The target was ethyl tert-butyl ether degradation protein EthD from Alicyclobacillus.

Target sequence: MVKMVALFQRPENLPEFLAHYEEVHLPLVRQMPGLRKLELHRMYDARGGEANPFLMAEMYFDSRESLLESMKSPEGRAGGKDLQGFASGLVQIMLADVETEEF

Starting antibody Fv, numbered sequentially along each chain: VH: EVQLVQSGAEVKKPGASVKVSCKASGYTGTSPLMHWVRQAPGQGLEWIGGILPDYGFPFYRRKFQGRVTMTADTSTSTVYMELSSLRSEDTAVYYCARGTVETYTAFAYWGQGTLVTVSS VL: DVQVTQSPSSLSASVGDRVTITCRSSQSVYKIFGKPALSWYLHKPGKAPQLLIYEASTRLSGVPDRFSGSGSGTDFTLTISSLQPEDFATYYCQQKHKIKRTFGQGTKVEIK

In silico complex, binder last:
Amino acid sequence: MVKMVALFQRPENLPEFLAHYEEVHLPLVRQMPGLRKLELHRMYDARGGEANPFLMAEMYFDSRESLLESMKSPEGRAGGKDLQGFASGLVQIMLADVETEEF
Amino acid sequence: EVQLVQSGAEVKKPGASVKVSCKASGYTGTSPLMHWVRQAPGQGLEWIGGILPDYGFPFYRRKFQGRVTMTADTSTSTVYMELSSLRSEDTAVYYCARGTVETYTAFAYWGQGTLVTVSS
Amino acid sequence: DVQVTQSPSSLSASVGDRVTITCRSSQSVYKIFGKPALSWYLHKPGKAPQLLIYEASTRLSGVPDRFSGSGSGTDFTLTISSLQPEDFATYYCQQKHKIKRTFGQGTKVEIK
């Protein structure tokens, strides 16, 4: 299990950012082939205040190959292009291997 | 002022296709997604799907998957909905609709509607 | 799919009456930053639907203040505090879950 992690800094116009995220970006992401799970994290400071980054998205795939193929798909390319528009200078993308322990 | 102007009424036979247009004009600040909603006689409102015009990327309700095609021509600010293999149950008024940045969960702007009649 | 059911299906009322219409969702309506993705529309024959309320309780600019929305979770209400002659219409609630929208079956309000 592998995931892509997107961390978003707080934008100057939050309502406009969130409307675009919900109505444009997330629809593109949800269509990415091989996507197994999407987790959206609205973050707050450990003491209850505002956080920055304020939003984290985690996108889970079966393997690194599946993730890379998905990124090259029309849907993945559209999602990447969309990030360059509305989140330019606000987003950090990372990949992570996932190890899970249940209690 | 945002305006959504749709193509005129259509009369079709069962098995045919119909293509309805929706031209957008006016103010910026609208949500990018353009939706299609229909109402059959004596029935409620039914969401068909939507399109992101700048990407040409449609989203369809499963009921219509395989019979509906949504496209966009950004040079004319026009979106299209084509419904194929028409049946008498497809007789309805078809609306295009969209929201604003503030109302993106809903539809603040509606076209005037296009009556499609499928004669048996 | 998320389903929404309105109650009542129809009602008759006089000008000046308080009218209440309910919308029940088959599951908790999705919240976007604490605001439920639930809307109310007015629809008259021969006209396009008209948005009244979005985010459960936010009145669209230009909508008279006699229209109010409330509710959370699965239960939502549209209230018309003093019915006017122009308010006879069919009213629809609508929920959004991701890209998909689902309308209630409608409530027809007839003026006596």
């Amino acid at each position: 299990m592998v995931k892509m992690v997107a961390l978003f800094q707080r934008p100057e116009n939050l309502p406009e950012f969130l409307a675009h995220y919900e109505e444009v970006h997330l629809p593109l992401v949800r269509q990415m082939p091989g996507l197994r799970k999407l987790e959206l994290h609205r973050m707050y400071d450990a003491r209850g205040g505002e956080a920055n980054p304020f939003l984290m998205a985690e996108m889970y795939f079966d393997s690194r190959e599946s993730l890379l193929e998905s990124m090259k798909s029309p849907e993945g390319r559209a999602g990447g292009k969309d990030l360059q528009g509305f989140a330019s200078g606000l987003v950090q993308i990372m990949l992570a291997d996932v190890e899970t322990e249940e209690f | 002022e945002v305006q959504l102007v749709q193509s005129g009424a259509e009369v079709k036979k069962p098995g045919a296709s119909v293509k309805v247009s929706c031209k957008a004009s006016g103010y910026t600040g609208t949500s990018p997604l353009m939706h299609w909603v229909r109402q059959a006689p004596g029935q409620g409102l039914e969401w068909i799907g939507g399109i992101l015009p700048d990407y040409g990327f449609p989203f369809y309700r499963r009921k219509f998957q395989g019979r509906v095609t949504m496209t966009a021509d950004t040079s004319t600010s026009t979106v299209y909905m084509e419904l194929s293999s028409l049946r008498s149950e497809d007789t309805a008024v078809y609306y295009c609709a969209r929201g604003t940045v503030e109302t993106y969960t809903a539809f603040a702007y509606w076209g005037q509607g296009t009556l499609v009649t499928v004669s048996s | 799919d998320v389903q929404v059911t309105q109650s009542p299906s129809s009602l008759s009322a006089s000008v000046g009456d308080r009218v209440t219409i309910t919308c029940r969702s088959s599951q908790s309506v999705y919240k976007i930053f604490g605001k439920p993705a639930l809307s109310w529309y007015l629809h008259k024959p021969g006209k396009a639907p008209q948005l009244l309320i979005y985010e459960a309780s936010t009145r669209l600019s230009g909508v008279p203040d006699r229209f109010s929305g409330s509710g959370s979770g699965t239960d939502f209400t549209l209230t018309i505090s003093s019915l006017q002659p122009e308010d006879f219409a069919t009213y629809y609630c609508q929920q959004k879950h991701k890209i998909k929208r689902t309308f209630g079956q409608g409530t027809k309000v007839e003026i006596k």

All structures and binding outcomes here were computed, with no experimental measurements behind them.

## Light-chain F33Q

In the starting Fv, the initial working design, light-chain F33 in CDR-L1 rested on target L18. Carrying F33Q, the modelled complex appeared less stable. The antibody adopted a different pose, with Q33 against target L28. A polar amide probably could not replace the ring as a hydrophobic anchor.

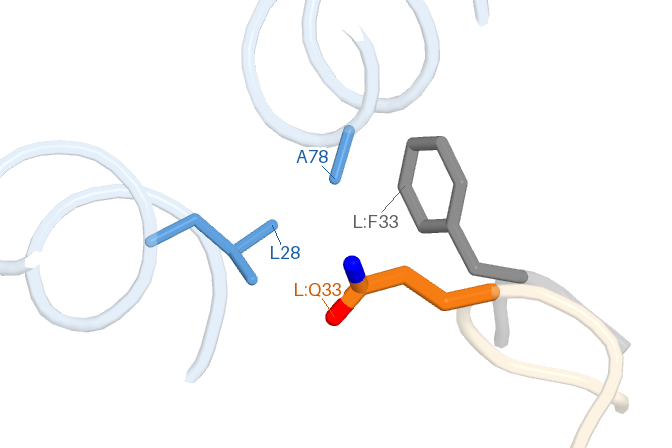
Light-chain F33Q with the old binder laid onto the new pose, showing the old side chain in gray, the new in orange, and target L28 and A78 in blue. Only one of the repeated predictions is pictured each time, with dashes for its possible hydrogen bonds; only those that persist from model to model count as bonds in the text.

## Heavy-chain L52K

Heavy-chain L52 in CDR-H2 lay against target V24 and L28. The L52K mutant was predicted to bind about as well as the working design and was not kept. Lysine held only target V24, while heavy-chain P32 and L33 gained contact with target E23, perhaps offsetting losses along CDR-H2.

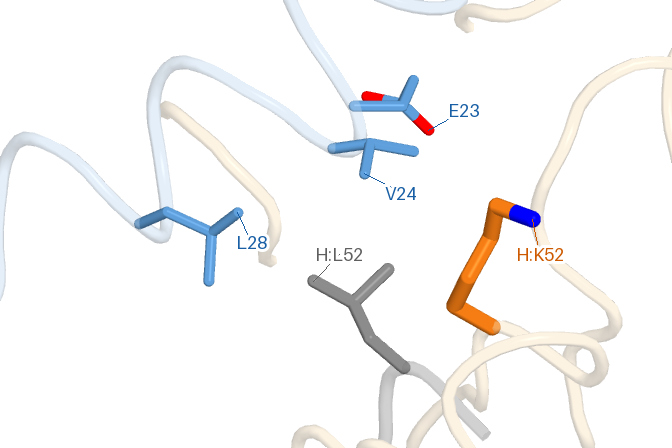
Heavy-chain L52K with target E23, V24 and L28.

## Light-chain K96H

Light-chain K96 in CDR-L3 formed salt bridges with E22 and E23 on a target helix. Once K96H was introduced, predicted binding weakened. Histidine made a hydrogen bond to target E22 but neither salt bridge. Shorter and mostly neutral, it probably suited this acidic pair less well.

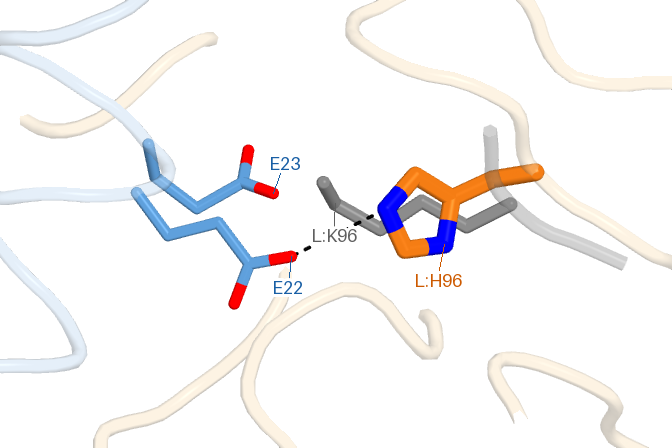
Light-chain K96H with target E22 and E23.

## Light-chain F33M

Light-chain F33M replaced the ring on target L18 with a flexible thioether. The modelled complex appeared far less stable than with the working design. The antibody could not be placed reliably, so no contacts explained the drop. Together with F33Q, this suggested that the ring's shape mattered beyond hydrophobicity alone.

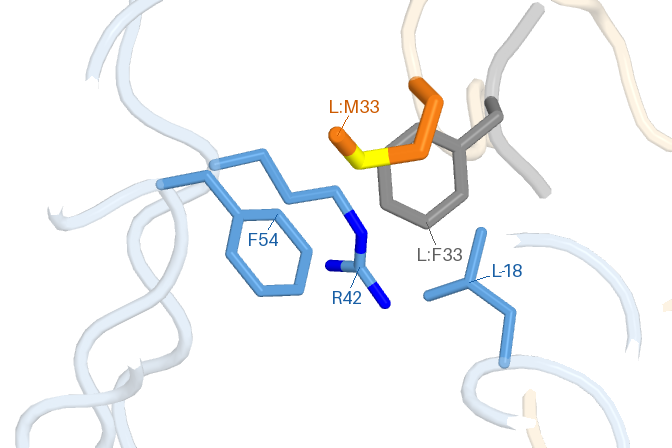
Light-chain F33M with target L18, R42 and F54.

## Heavy-chain Y104F

Heavy-chain Y104 in CDR-H3 covered target A19, E22 and E23. The Y104F mutant was expected to bind about as well as the working design, which stayed unchanged. Phenylalanine preserved those contacts, and heavy-chain V101 reached target P15. The hydroxyl seemed dispensable.

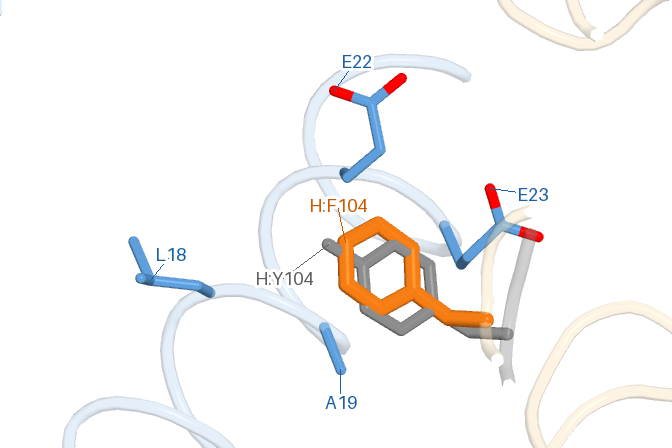
Heavy-chain Y104F with target L18, A19, E22 and E23.

## Light-chain Y30F

Light-chain Y30 in CDR-L1 only grazed target E22. With Y30F, predicted binding became neither tighter nor weaker, and tyrosine stayed. Phenylalanine made no lasting contact with the target, suggesting that there had been little to lose here.

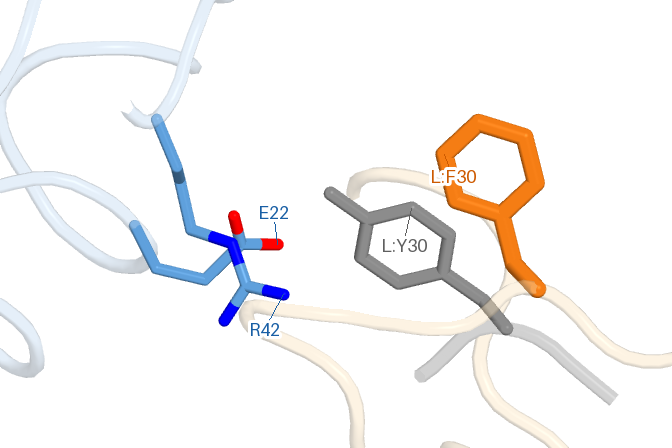
Light-chain Y30F with target E22 and R42.

## Heavy-chain L33Y

Heavy-chain L33 in CDR-H1 made marginal contact with target E23. Carrying L33Y, the computed complex appeared less stable than with the working design. Tyrosine lay against target E23 and hydrogen-bonded to its backbone, but heavy-chain L52 lost target L28 and heavy-chain F57 lost target E75. Accommodating the large ring may have cost more than the new bond returned.

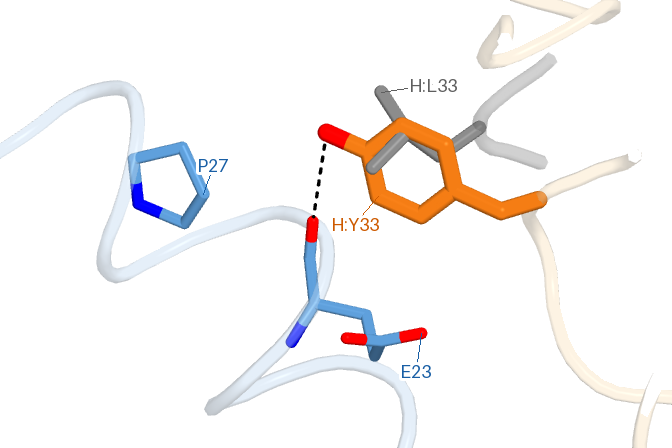
Heavy-chain L33Y with target E23 and P27.

## Heavy-chain Y104V

Heavy-chain Y104V put a small branched side chain in place of the ring on target A19, E22 and E23. The mutant was predicted to bind about as well as the working design and was set aside. Valine still reached target A19 and E22, and heavy-chain F57 picked up target P74. An aromatic ring was apparently unnecessary here.

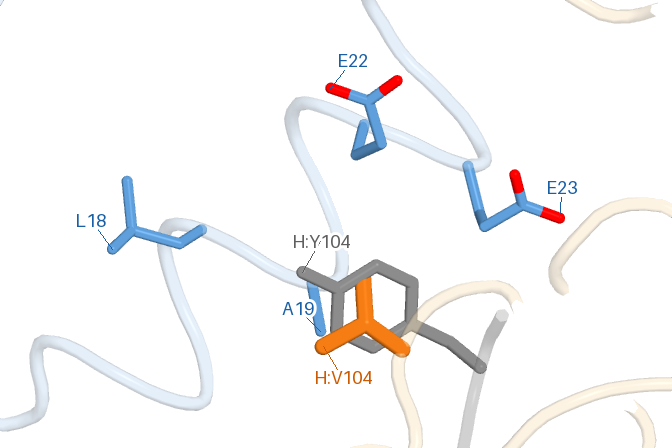
Heavy-chain Y104V with target L18, A19, E22 and E23.

## Light-chain Y30W

Light-chain Y30W enlarged the ring that brushed target E22. The modelled antibody became neither a tighter nor a weaker binder, and the substitution was not kept. Tryptophan found no consistent partner, so its extra surface probably went unused.

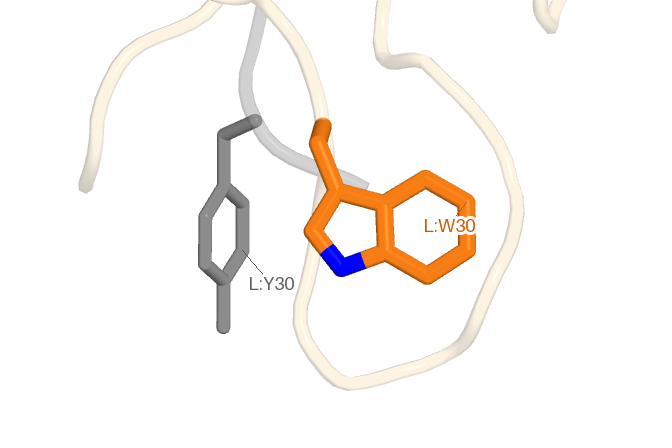
Light-chain Y30W with the old binder laid onto the new pose and no target residue near enough to draw.

## Light-chain I99F

Light-chain I99 in CDR-L3 sat against target P27. With I99F, the predicted complex looked less stable than with the working design. Phenylalanine lost that contact and only skimmed target R30. The flat ring probably fitted the proline's surroundings less well than compact isoleucine.

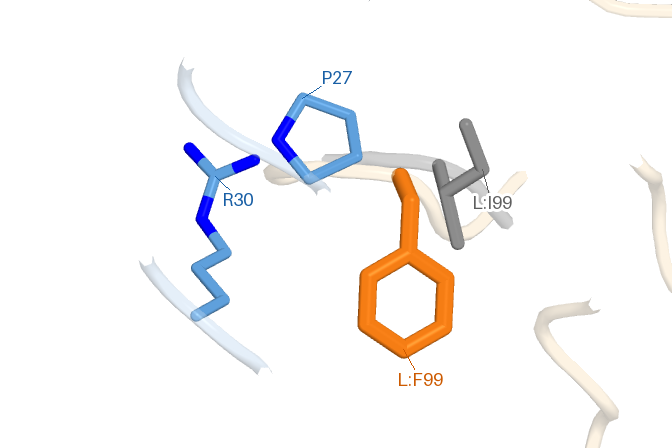
Light-chain I99F with target P27 and R30.

## Heavy-chain F57L

Heavy-chain F57 in CDR-H2 contacted target L28 and E75. The F57L mutant was predicted to bind more avidly and became the working design. Leucine itself hardly reached target L28. Elsewhere, heavy-chain Y55 traded packing against target A78 and D82 for V24, heavy-chain L52 lost target L28, and light-chain F33 and I99 gained target F54 and E23, respectively. The smaller residue may have let the Fv settle more favorably, although its own contacts did not explain the gain.

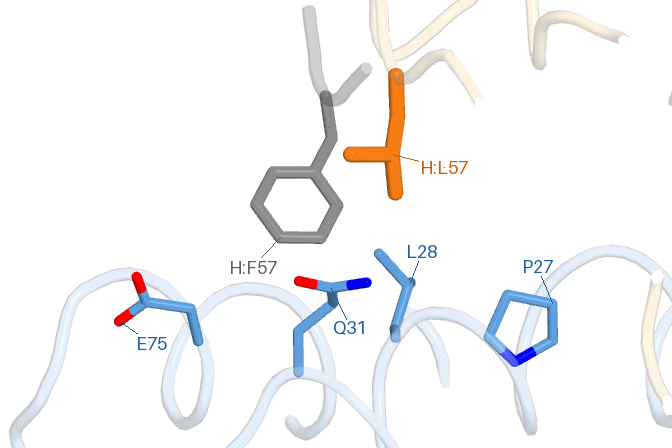
Heavy-chain F57L with target P27, L28, Q31 and E75.

## Light-chain R101H

Light-chain R101 in CDR-L3 formed a salt bridge with target E23. Once R101H was added to the working design, the antibody became a weaker predicted binder. Histidine had no stable target contact. A new hydrogen bond from the heavy-chain L33 backbone to target E23 apparently could not make up for the lost charge pair.

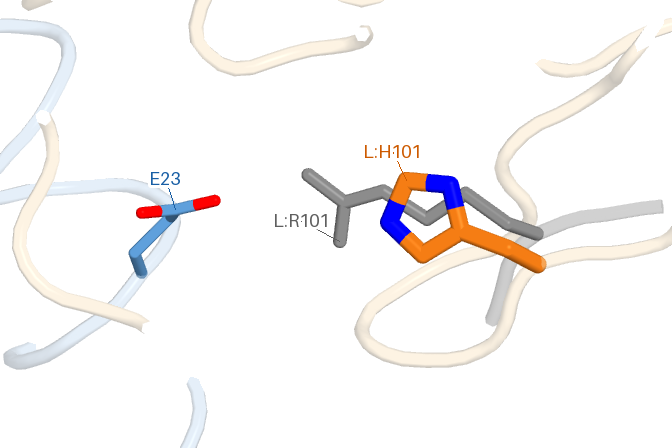
Light-chain R101H with target E23.

## Light-chain K31Q

Light-chain K31 in CDR-L1 hydrogen-bonded through its backbone to R42 on a target strand. Carrying K31Q, the modelled complex appeared about as stable as before, and lysine was retained. Glutamine lacked that bond and lightly touched target E22, suggesting that neither the bond nor the charge contributed much.

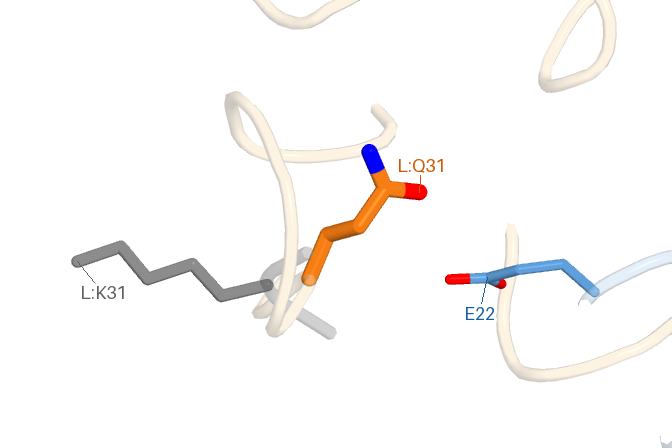
Light-chain K31Q with target E22.

## Heavy-chain Y104P

Heavy-chain Y104 now spanned target L18, A19, E22 and E23. The Y104P mutant was expected to bind far less avidly than the working design. Proline kept only target A19, the pose shifted, and heavy-chain P32 and Y55 left target V24. Since valine had been tolerated earlier, proline's constrained backbone was a likelier cause than the missing ring.

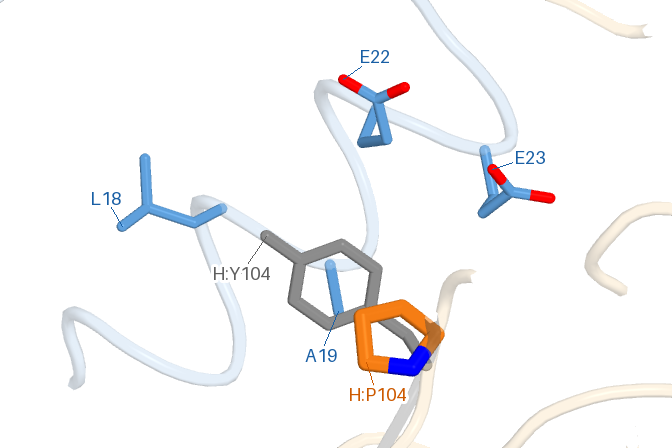
Heavy-chain Y104P with target L18, A19, E22 and E23.

## Light-chain I99R

Light-chain I99 touched target E23 and P27 in the working design. Once I99R was introduced, computed binding weakened. Arginine kept only P27, and heavy-chain F59 lost that target residue. Target R30 gained a hydrogen bond from light-chain Y30 but also lay close to the like charge of light-chain K98. Lost packing and crowded positive charge may both have contributed.

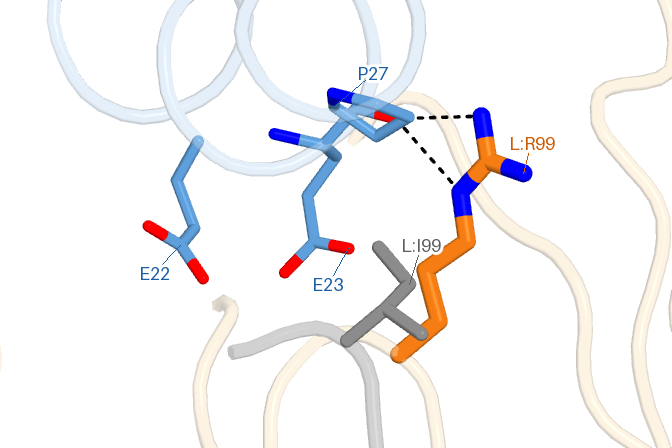
Light-chain I99R with target E22, E23 and P27.

## Heavy-chain L33P

Heavy-chain L33 still only brushed target E23. Carrying L33P, the modelled complex appeared more stable, and this mutant became the working design. Proline settled against target E23, while heavy-chain T30, L52 and Y55 gained target H20, L28 and A78, respectively. Some contacts lapsed, including that of heavy-chain P32 with target V24. Proline may have held CDR-H1 in a favorable shape, reaching the target without tyrosine's bulk.

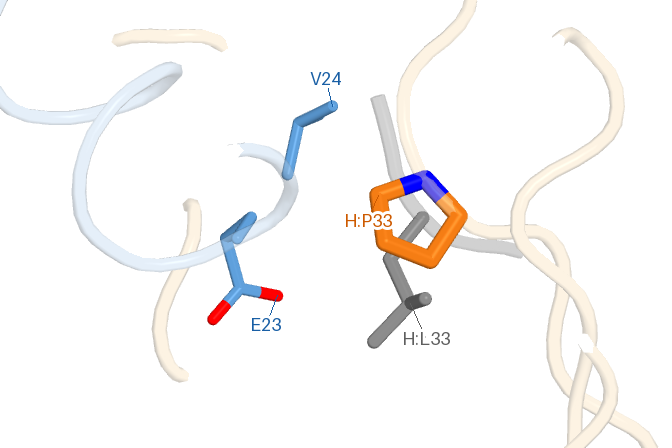
Heavy-chain L33P with target E23 and V24.

## Light-chain R101N

Light-chain R101 remained paired with target E23. The R101N mutant was predicted to bind less avidly than the working design. Asparagine made no persistent target contact, and light-chain K96 lost its packing against target E22. As with histidine, the replacement probably lacked the necessary reach and charge.

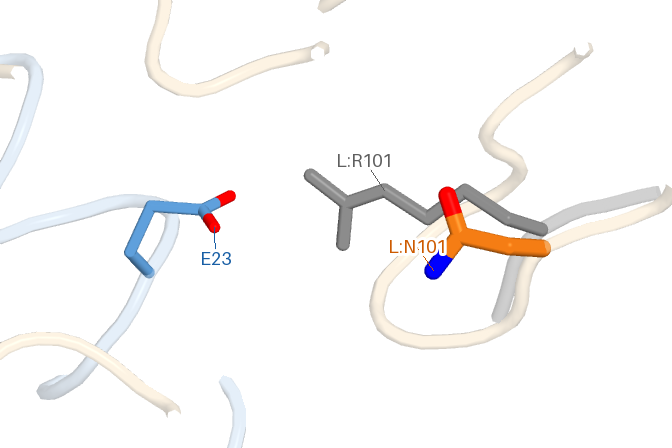
Light-chain R101N with target E23.

## The final design and what EthD favored

The best design carried heavy-chain F57L and L33P. It was predicted to bind far better than the starting Fv, with a confidently modelled interface.

Final sequence: VH: EVQLVQSGAEVKKPGASVKVSCKASGYTGTSPPMHWVRQAPGQGLEWIGGILPDYGLPFYRRKFQGRVTMTADTSTSTVYMELSSLRSEDTAVYYCARGTVETYTAFAYWGQGTLVTVSS VL: DVQVTQSPSSLSASVGDRVTITCRSSQSVYKIFGKPALSWYLHKPGKAPQLLIYEASTRLSGVPDRFSGSGSGTDFTLTISSLQPEDFATYYCQQKHKIKRTFGQGTKVEIK

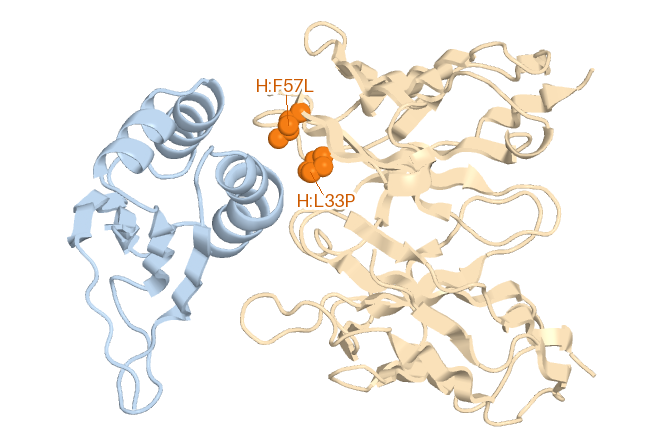
The whole final complex, with the target pale blue, the binder pale orange, and the side chains from heavy-chain L33P and F57L as orange spheres.

The predictions favored long, positively charged side chains at light-chain K96 and R101, facing the target's acidic E22 and E23. They also favored an aromatic ring at light-chain F33, which ended against target L18, R42 and L55, and a compact aliphatic residue at light-chain I99, against target E23 and P27.

The preferred heavy-chain residues were rigid P33 against target E23 and modestly sized L57, which ended beside target Q31. Heavy-chain L52 and Y55 covered the hydrophobic target V24 and L28, with Y55 also hydrogen-bonding to target D82, although lysine was tolerated in place of L52. Heavy-chain Y104 accepted phenylalanine or valine. Light-chain Y30 and K31 were permissive when tested, but Y30 hydrogen-bonded to target E22 and R30 in the final model and might be less so there.

The predictions argued against removing the light-chain salt bridges, replacing the light-chain F33 ring with a flexible side chain, putting a bulky or positive residue at light-chain position 99, and placing tyrosine at heavy-chain position 33 or proline at heavy-chain position 104.